# Exploring a minibinder for a TrmB domain protein, substitution by substitution

The target is a transcription regulator TrmB N-terminal domain-containing protein from Lachnospiraceae.

Target sequence, possibly one domain of the protein: MEDKIKNQIDIINNKIKELNSLYHIAANRSGISDGEIGIWSVLLRPKEEYSQQDLSELLSLPKQTVNSIISGLTKKGFVYLKHVSGTRNRKVICLTEEGLKYGTNHVKWIFDAEESVLEQTDLK

Starting minibinder: EKYKLSEKGRKKADEFKEEAKEISSDIAKAVSKGKSKEEIIEFLFNMLIFIVWLIVLLEEILQ

Predicted complex (target, then binder):
């Protein structure tokens, strides 16, 4: 019985490893790092503006990790920081025109695939 | 939106459904704490099915 449960856990872990390997390949095809996948999933949402703190909370990523990724995207010309009027220190991350074009043309397909699977598997 | 599994991919994903039921049941029996066994089984089953379908779809796209 205990050996059967350990075997089932091993199956789950191996499926997760397979999936992670495919996400790594997908990220490479999209020209982004693995860590950027989650960031892009949020940045491509229409009409929403998020701070780095918001991303850290949403994605359960350390603030340092988010800052490093956003810094890289800024250097690539894909994002910029905008001060939120009426606040002391809140800055939100905005896609540049080039960032939106890049995300839509090269990255969004990953999230479209996820949505298609959700629709087909009734995971709710 | 336009990504759907091929017929071969769908058959492969569907073949996993019976294995996913067994996995979900075995894990739920071992960890039934704070939730009903059936809630745990349903959650694990749906998660495993999602993972396998996504694996198959990504493999098809990335080939």

Every structure and outcome below is a computational prediction, and none has been checked at the bench.

## I27F

In the starting design, our first baseline, I27 on the binder's first helix rests against target Q8. What happens when it becomes a larger, aromatic phenylalanine?

Result: Predicted affinity is about the same, so the baseline stays. F27 has no lasting contact with the target, which suggests that the contact with Q8 is dispensable. Elsewhere, binder K2 gains a salt bridge to target E119, while binder E1 comes near the similarly charged target D112.

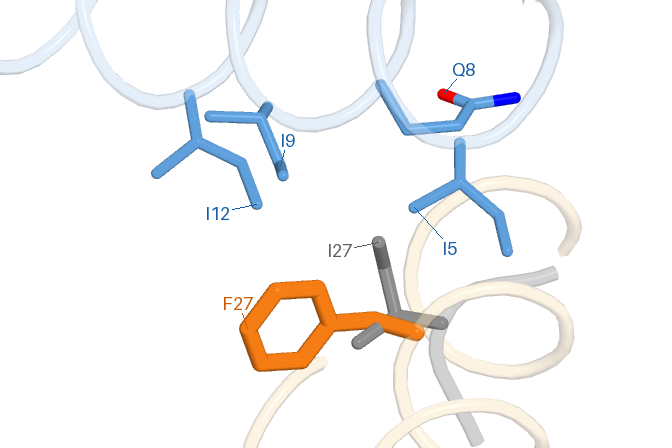
I27F near target I5, Q8, I9 and I12, with the old side chain in gray, the new one in orange and target residues in blue. Throughout, dashed lines are the polar contacts of just the one model drawn; only those that persist from model to model count as bonds in the text.

## I51V

On the binder's second helix, I51 lies against target K15. Does shortening it by a carbon, to valine, make a difference?

Result: The mutant performs much like the baseline in silico and is not kept. V51 still meets target K15 and also touches L19, and the salt bridge between binder K2 and target E119 appears again. Either branched, nonpolar side chain seems to suit this spot.

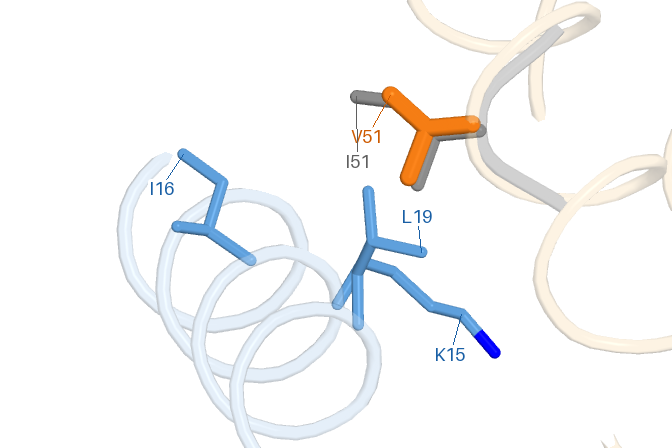
I51V with target K15, I16 and L19.

## L58N

Farther along the second helix, binder L58 makes a hydrophobic contact with target L22. How does a polar asparagine fare in its place?

Result: Predicted affinity falls sharply, and the mutant cannot be placed on the target with confidence. A likely reason is that burying an amide against leucine costs it hydrogen bonds to water with little in return. Asparagine is also a poorer helix former. L58 stays.

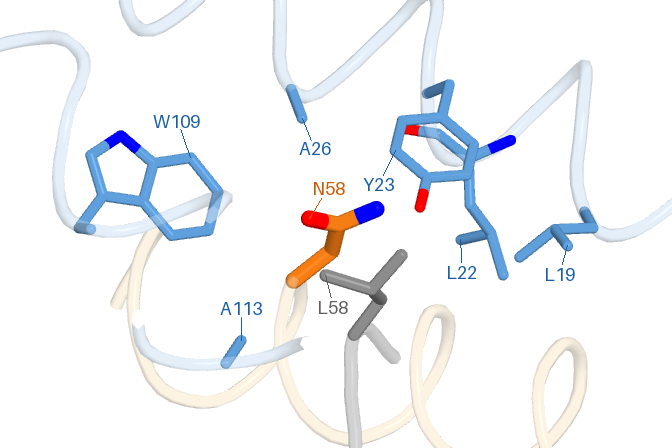
L58N, with the mutant laid onto the baseline's pose, among target L19, L22, Y23, A26, W109 and A113.

## F50V

The ring of F50, in the binder's second helix, sits on a nonpolar patch formed by target V117, L118 and L123. What if it shrinks to valine?

Result: There is little change in predicted affinity, and the baseline keeps F50. V50 holds on to target L118 and L123, while binder W53 picks up V117. Target Y23 also trades partners, from binder L54 to L58. Neighbors may be making up for the missing ring.

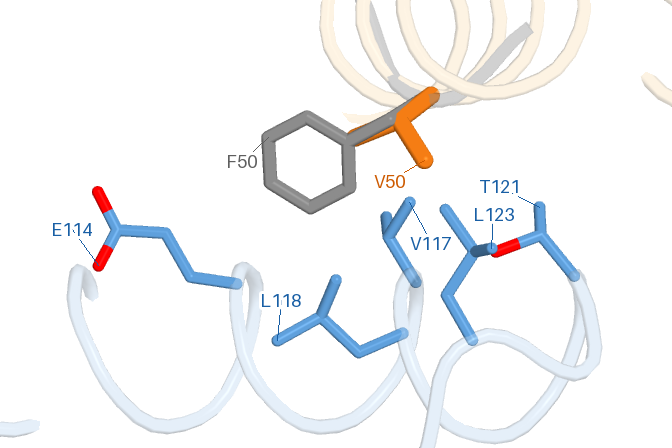
F50V beside target E114, V117, L118, T121 and L123.

## L62M

At the end of the second helix, binder L62 nestles among target L22, I25, A26, R29 and W109, and its backbone hydrogen-bonds to R29. What does the more flexible methionine do here?

Result: Mutant and baseline are roughly level in silico, so L62 remains. M62 reproduces the leucine's contacts, probably because it is similarly sized and also nonpolar. Binder K4, W53 and L54 gain contacts with target Q120, V117 and A113, respectively, while binder I61 loses its backbone hydrogen bond to target R29.

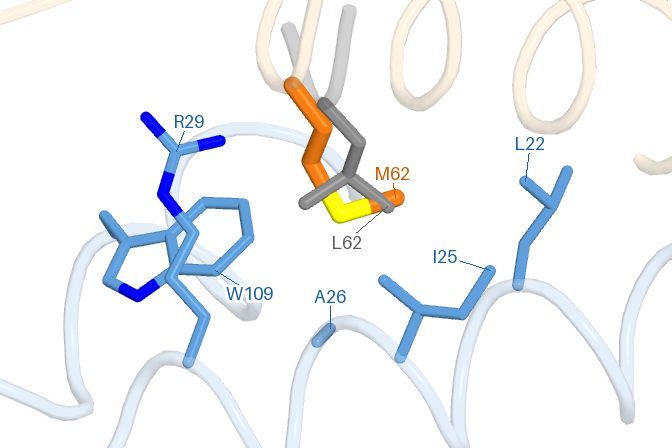
L62M among target L22, I25, A26, R29 and W109.

## E19D

Binder E19, in the first helix, only grazes target I11. Aspartate carries the same charge on a shorter side chain. Does the length matter?

Result: Predicted affinity holds steady, and the substitution is not adopted. D19 makes no consistent contact with the target, and there was apparently little to lose at the rim of the interface.

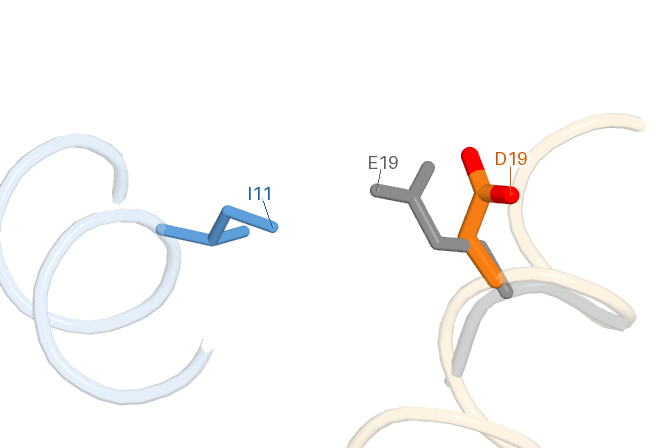
E19D and target I11.

## L54H

From the middle of the second helix, binder L54 reaches in among target L19, Y23, E114 and V117. How does the design respond to histidine there?

Result: The mutant underperforms in silico and is dropped. No reliable binding pose emerges, so its contacts are unknown. Plausibly, a flat, polar ring is a poor match for this largely hydrophobic pocket.

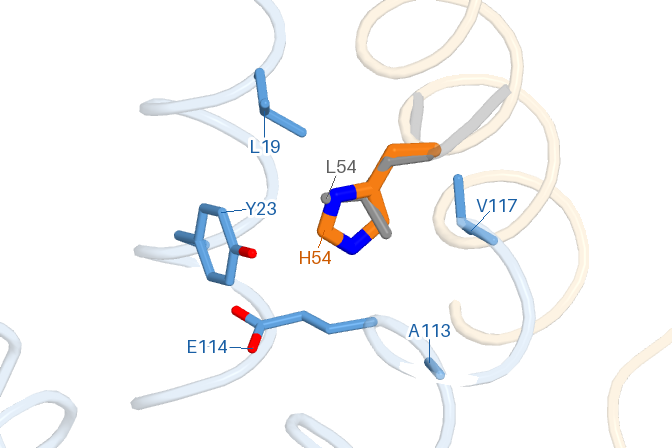
L54H with target L19, Y23, A113, E114 and V117.

## A30M

The small A30 on the binder's first helix touches target I5. What comes of extending it to methionine?

Result: Predicted affinity falls, and the binder's placement becomes uncertain. Methionine is chemically compatible with isoleucine, so size is the likelier problem: where alanine already reaches the target, a longer side chain may push the surfaces apart. A30 is retained.

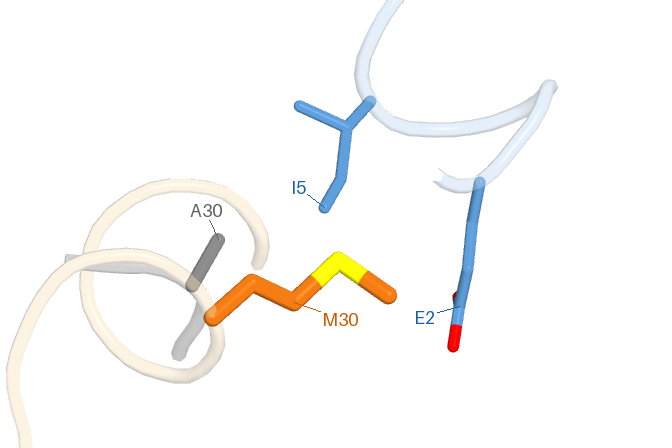
A30M near target E2 and I5.

## W53L

Binder W53, in the second helix, lies across target Q120 and T121. What is the effect of swapping this broad ring system for leucine?

Result: The substitution leaves predicted affinity essentially unchanged and is not carried forward. L53 touches target V117 and T121, while binder I49 loses its contact with T121. A smaller hydrophobic side chain appears to be enough here.

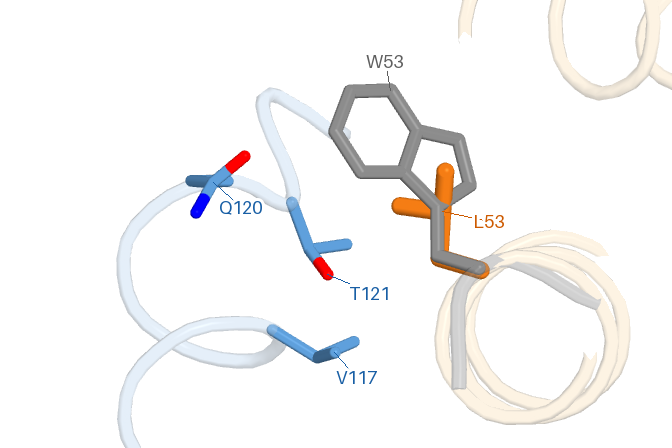
W53L beside target V117, Q120 and T121.

## Y3P

In the binder's N-terminal loop, Y3 leans on target W109, D112 and A113, and its backbone forms a hydrogen bond with target S116. What does proline do to this arrangement?

Result: This mutant underperforms the baseline in silico, so Y3 stays. P3 has no stable contact with the target, and binder I23, over in the first helix, loses touch with target Q8, I11 and I12. Proline removes the aromatic ring, lacks a backbone NH and restricts the loop's shape. Any of these could release the loop and shift how the binder sits.

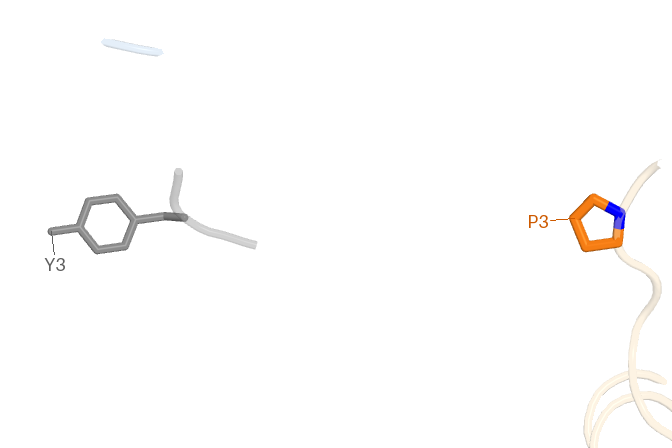
Y3P, with the old binder laid onto the new pose and no target residue close enough to draw.

## I61W

Near the end of the second helix, binder I61 touches target W109, and its backbone hydrogen-bonds to target R29. How does a tryptophan fare next to the target's own?

Result: Predicted affinity falls, with no trustworthy pose for the mutant, and I61 is kept. Aromatic rings need room and the proper angle to stack, and the space beside target W109 may be too tight for so large a side chain.

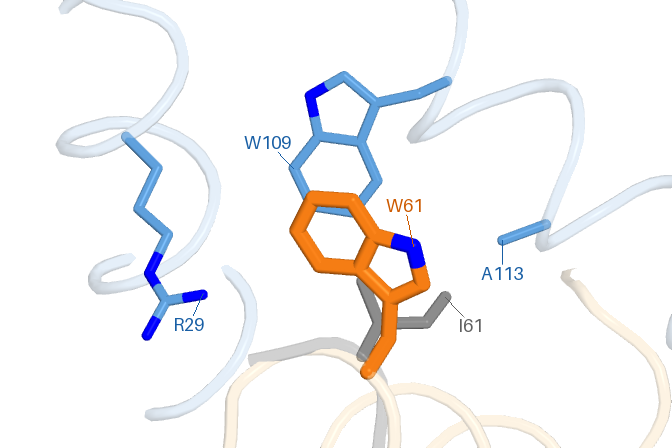
I61W with target R29, W109 and A113.

## N46Y

Binder N46, in the second helix, meets target L123. Does replacing its small amide with a tyrosine ring change anything?

Result: In silico, the mutant is on a par with the baseline, which stays as it is. Y46 touches the same target leucine and finds no new partner, so the extra bulk seems to go unused.

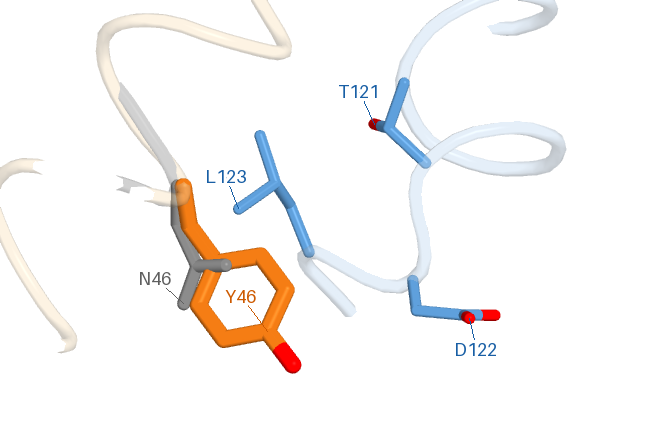
N46Y near target T121, D122 and L123.

## L54I

Back in the second helix, binder L54 contacts target L19, Y23, E114 and V117. What happens with its isomer, isoleucine?

Result: Predicted affinity stays about where it was, and L54 remains. I54 keeps target L19, E114 and V117 and exchanges Y23 for A113. Binder F50 and W53 add contacts with target E114 and V117, respectively, and the backbone of binder L5 hydrogen-bonds to target Q120. Set beside L54H, this suggests that the pocket cares more about aliphatic character than exact branching.

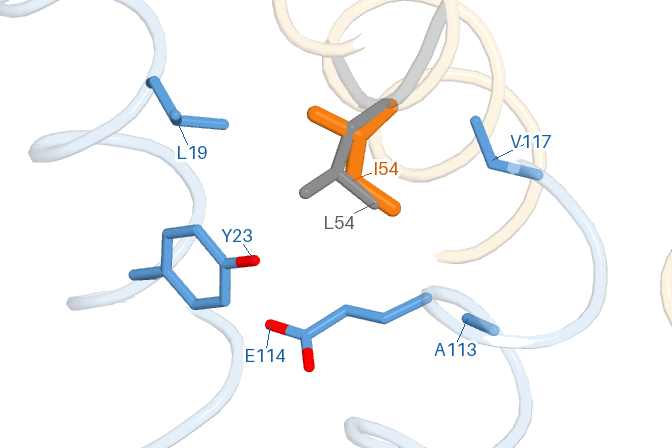
L54I among target L19, Y23, A113, E114 and V117.

## S36E

Binder S36 sits at the start of the second helix and has no regular contact with the target. What follows from placing a negatively charged glutamate there?

Result: Predicted affinity rises by a wide margin, and S36E becomes the new baseline. E36 makes no steady target contact either. Binder K2 gains a salt bridge to target E119, but that also appears with I27F and I51V to no net benefit, so the contacts do not explain the gain. Glutamate can be favorable near a helix's N-terminus, and it alters the overall charge, though either explanation is conjecture.

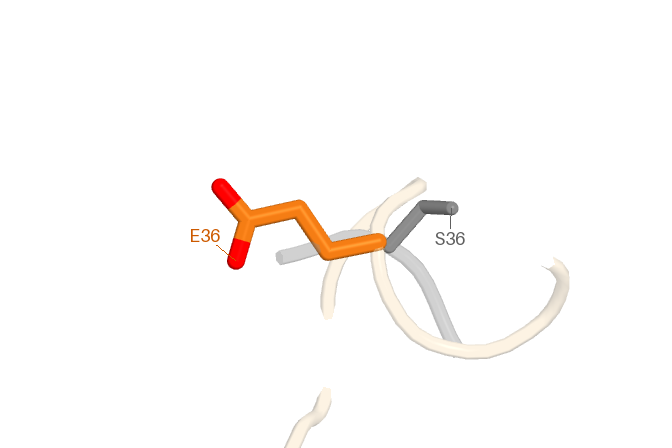
S36E, with no target residue close enough to draw.

## E1S

At the tip of the binder's N-terminal loop, E1 just brushes target D112, another acidic residue. With S36E in place, how does a small, neutral serine compare?

Result: The mutant outperforms the baseline in silico, making E1S/S36E the new baseline. S1 settles against target S116 and E119, with a backbone hydrogen bond to E119 and a further hydrogen bond to target Q120. Binder K2 moves its salt bridge from target E119 to D112, and its backbone bonds to target S116.

In exchange, binder Y3 loses contact with target W109, and binder I61 loses its backbone bond to target R29. Removing a negative charge probably lets the loop lie more comfortably along this acidic stretch of the target.

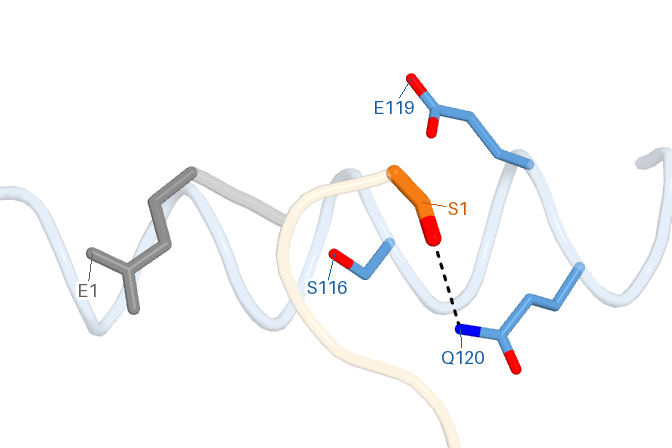
E1S, with the old binder laid onto the new pose, beside target S116, E119 and Q120.

## I27M

In the E1S/S36E baseline, I27 on the binder's first helix still rests on target Q8. What does an unbranched methionine do in that position?

Result: Predicted affinity falls, and I27 stays. M27 touches target I5 and I9 instead of Q8. Binder L48 loses its contact with target I12, while binder I61 regains its backbone bond to target R29. Leaving Q8 is unlikely to be the whole cause, since I27F does so without penalty on the earlier baseline. Methionine may instead disturb the packing around target I12.

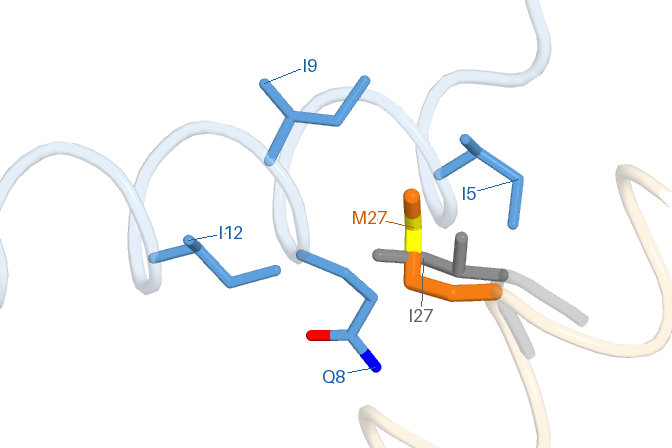
I27M near target I5, Q8, I9 and I12.

## The final design: E1S/S36E

The best design overall carries E1S/S36E. It far outperforms the starting minibinder in silico, and its interface is predicted with confidence.

Final sequence: SKYKLSEKGRKKADEFKEEAKEISSDIAKAVSKGKEKEEIIEFLFNMLIFIVWLIVLLEEILQ

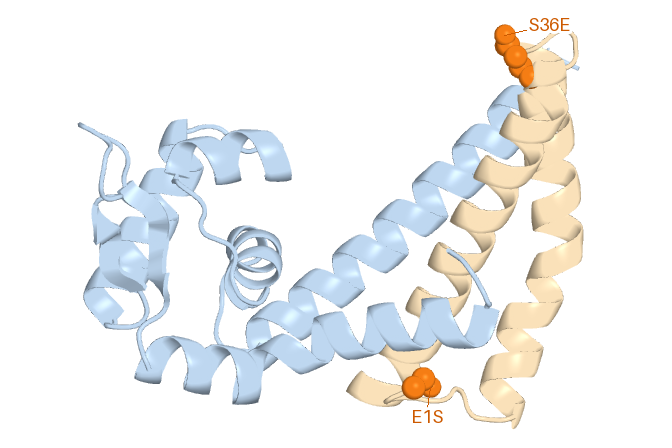
The whole final complex, with the target in pale blue, the binder in pale orange and the side chains changed by E1S/S36E as orange spheres.

## What this target wants from a binder

The predictions favor a hydrophobic helix face laid across target L19, L22, Y23, W109, A113 and V117. Binder positions 54 and 58 appear central and prefer aliphatic side chains: leucine or isoleucine at 54, and leucine at 58. Around them, the binder tolerates valine at 50 or 51, leucine at 53, methionine at 62 and tyrosine at 46, each tried alone and none with a clear gain. Binder I55 and L57 also line this face, and I23 on the first helix covers target Q8, I11 and I12, but these remain untested.

At the N-terminus, the predictions favor a loop that hydrogen-bonds along target S116, E119 and Q120. That means serine over glutamate at binder position 1, with K2 paired to target D112 and tyrosine retained at 3. They also strongly favor glutamate at binder position 36, for reasons the interface does not reveal.

The binder substitutions to avoid, judging by predicted affinity, are polar residues at 54 or 58, much bulkier side chains at 30 or 61, proline at 3 and methionine at 27.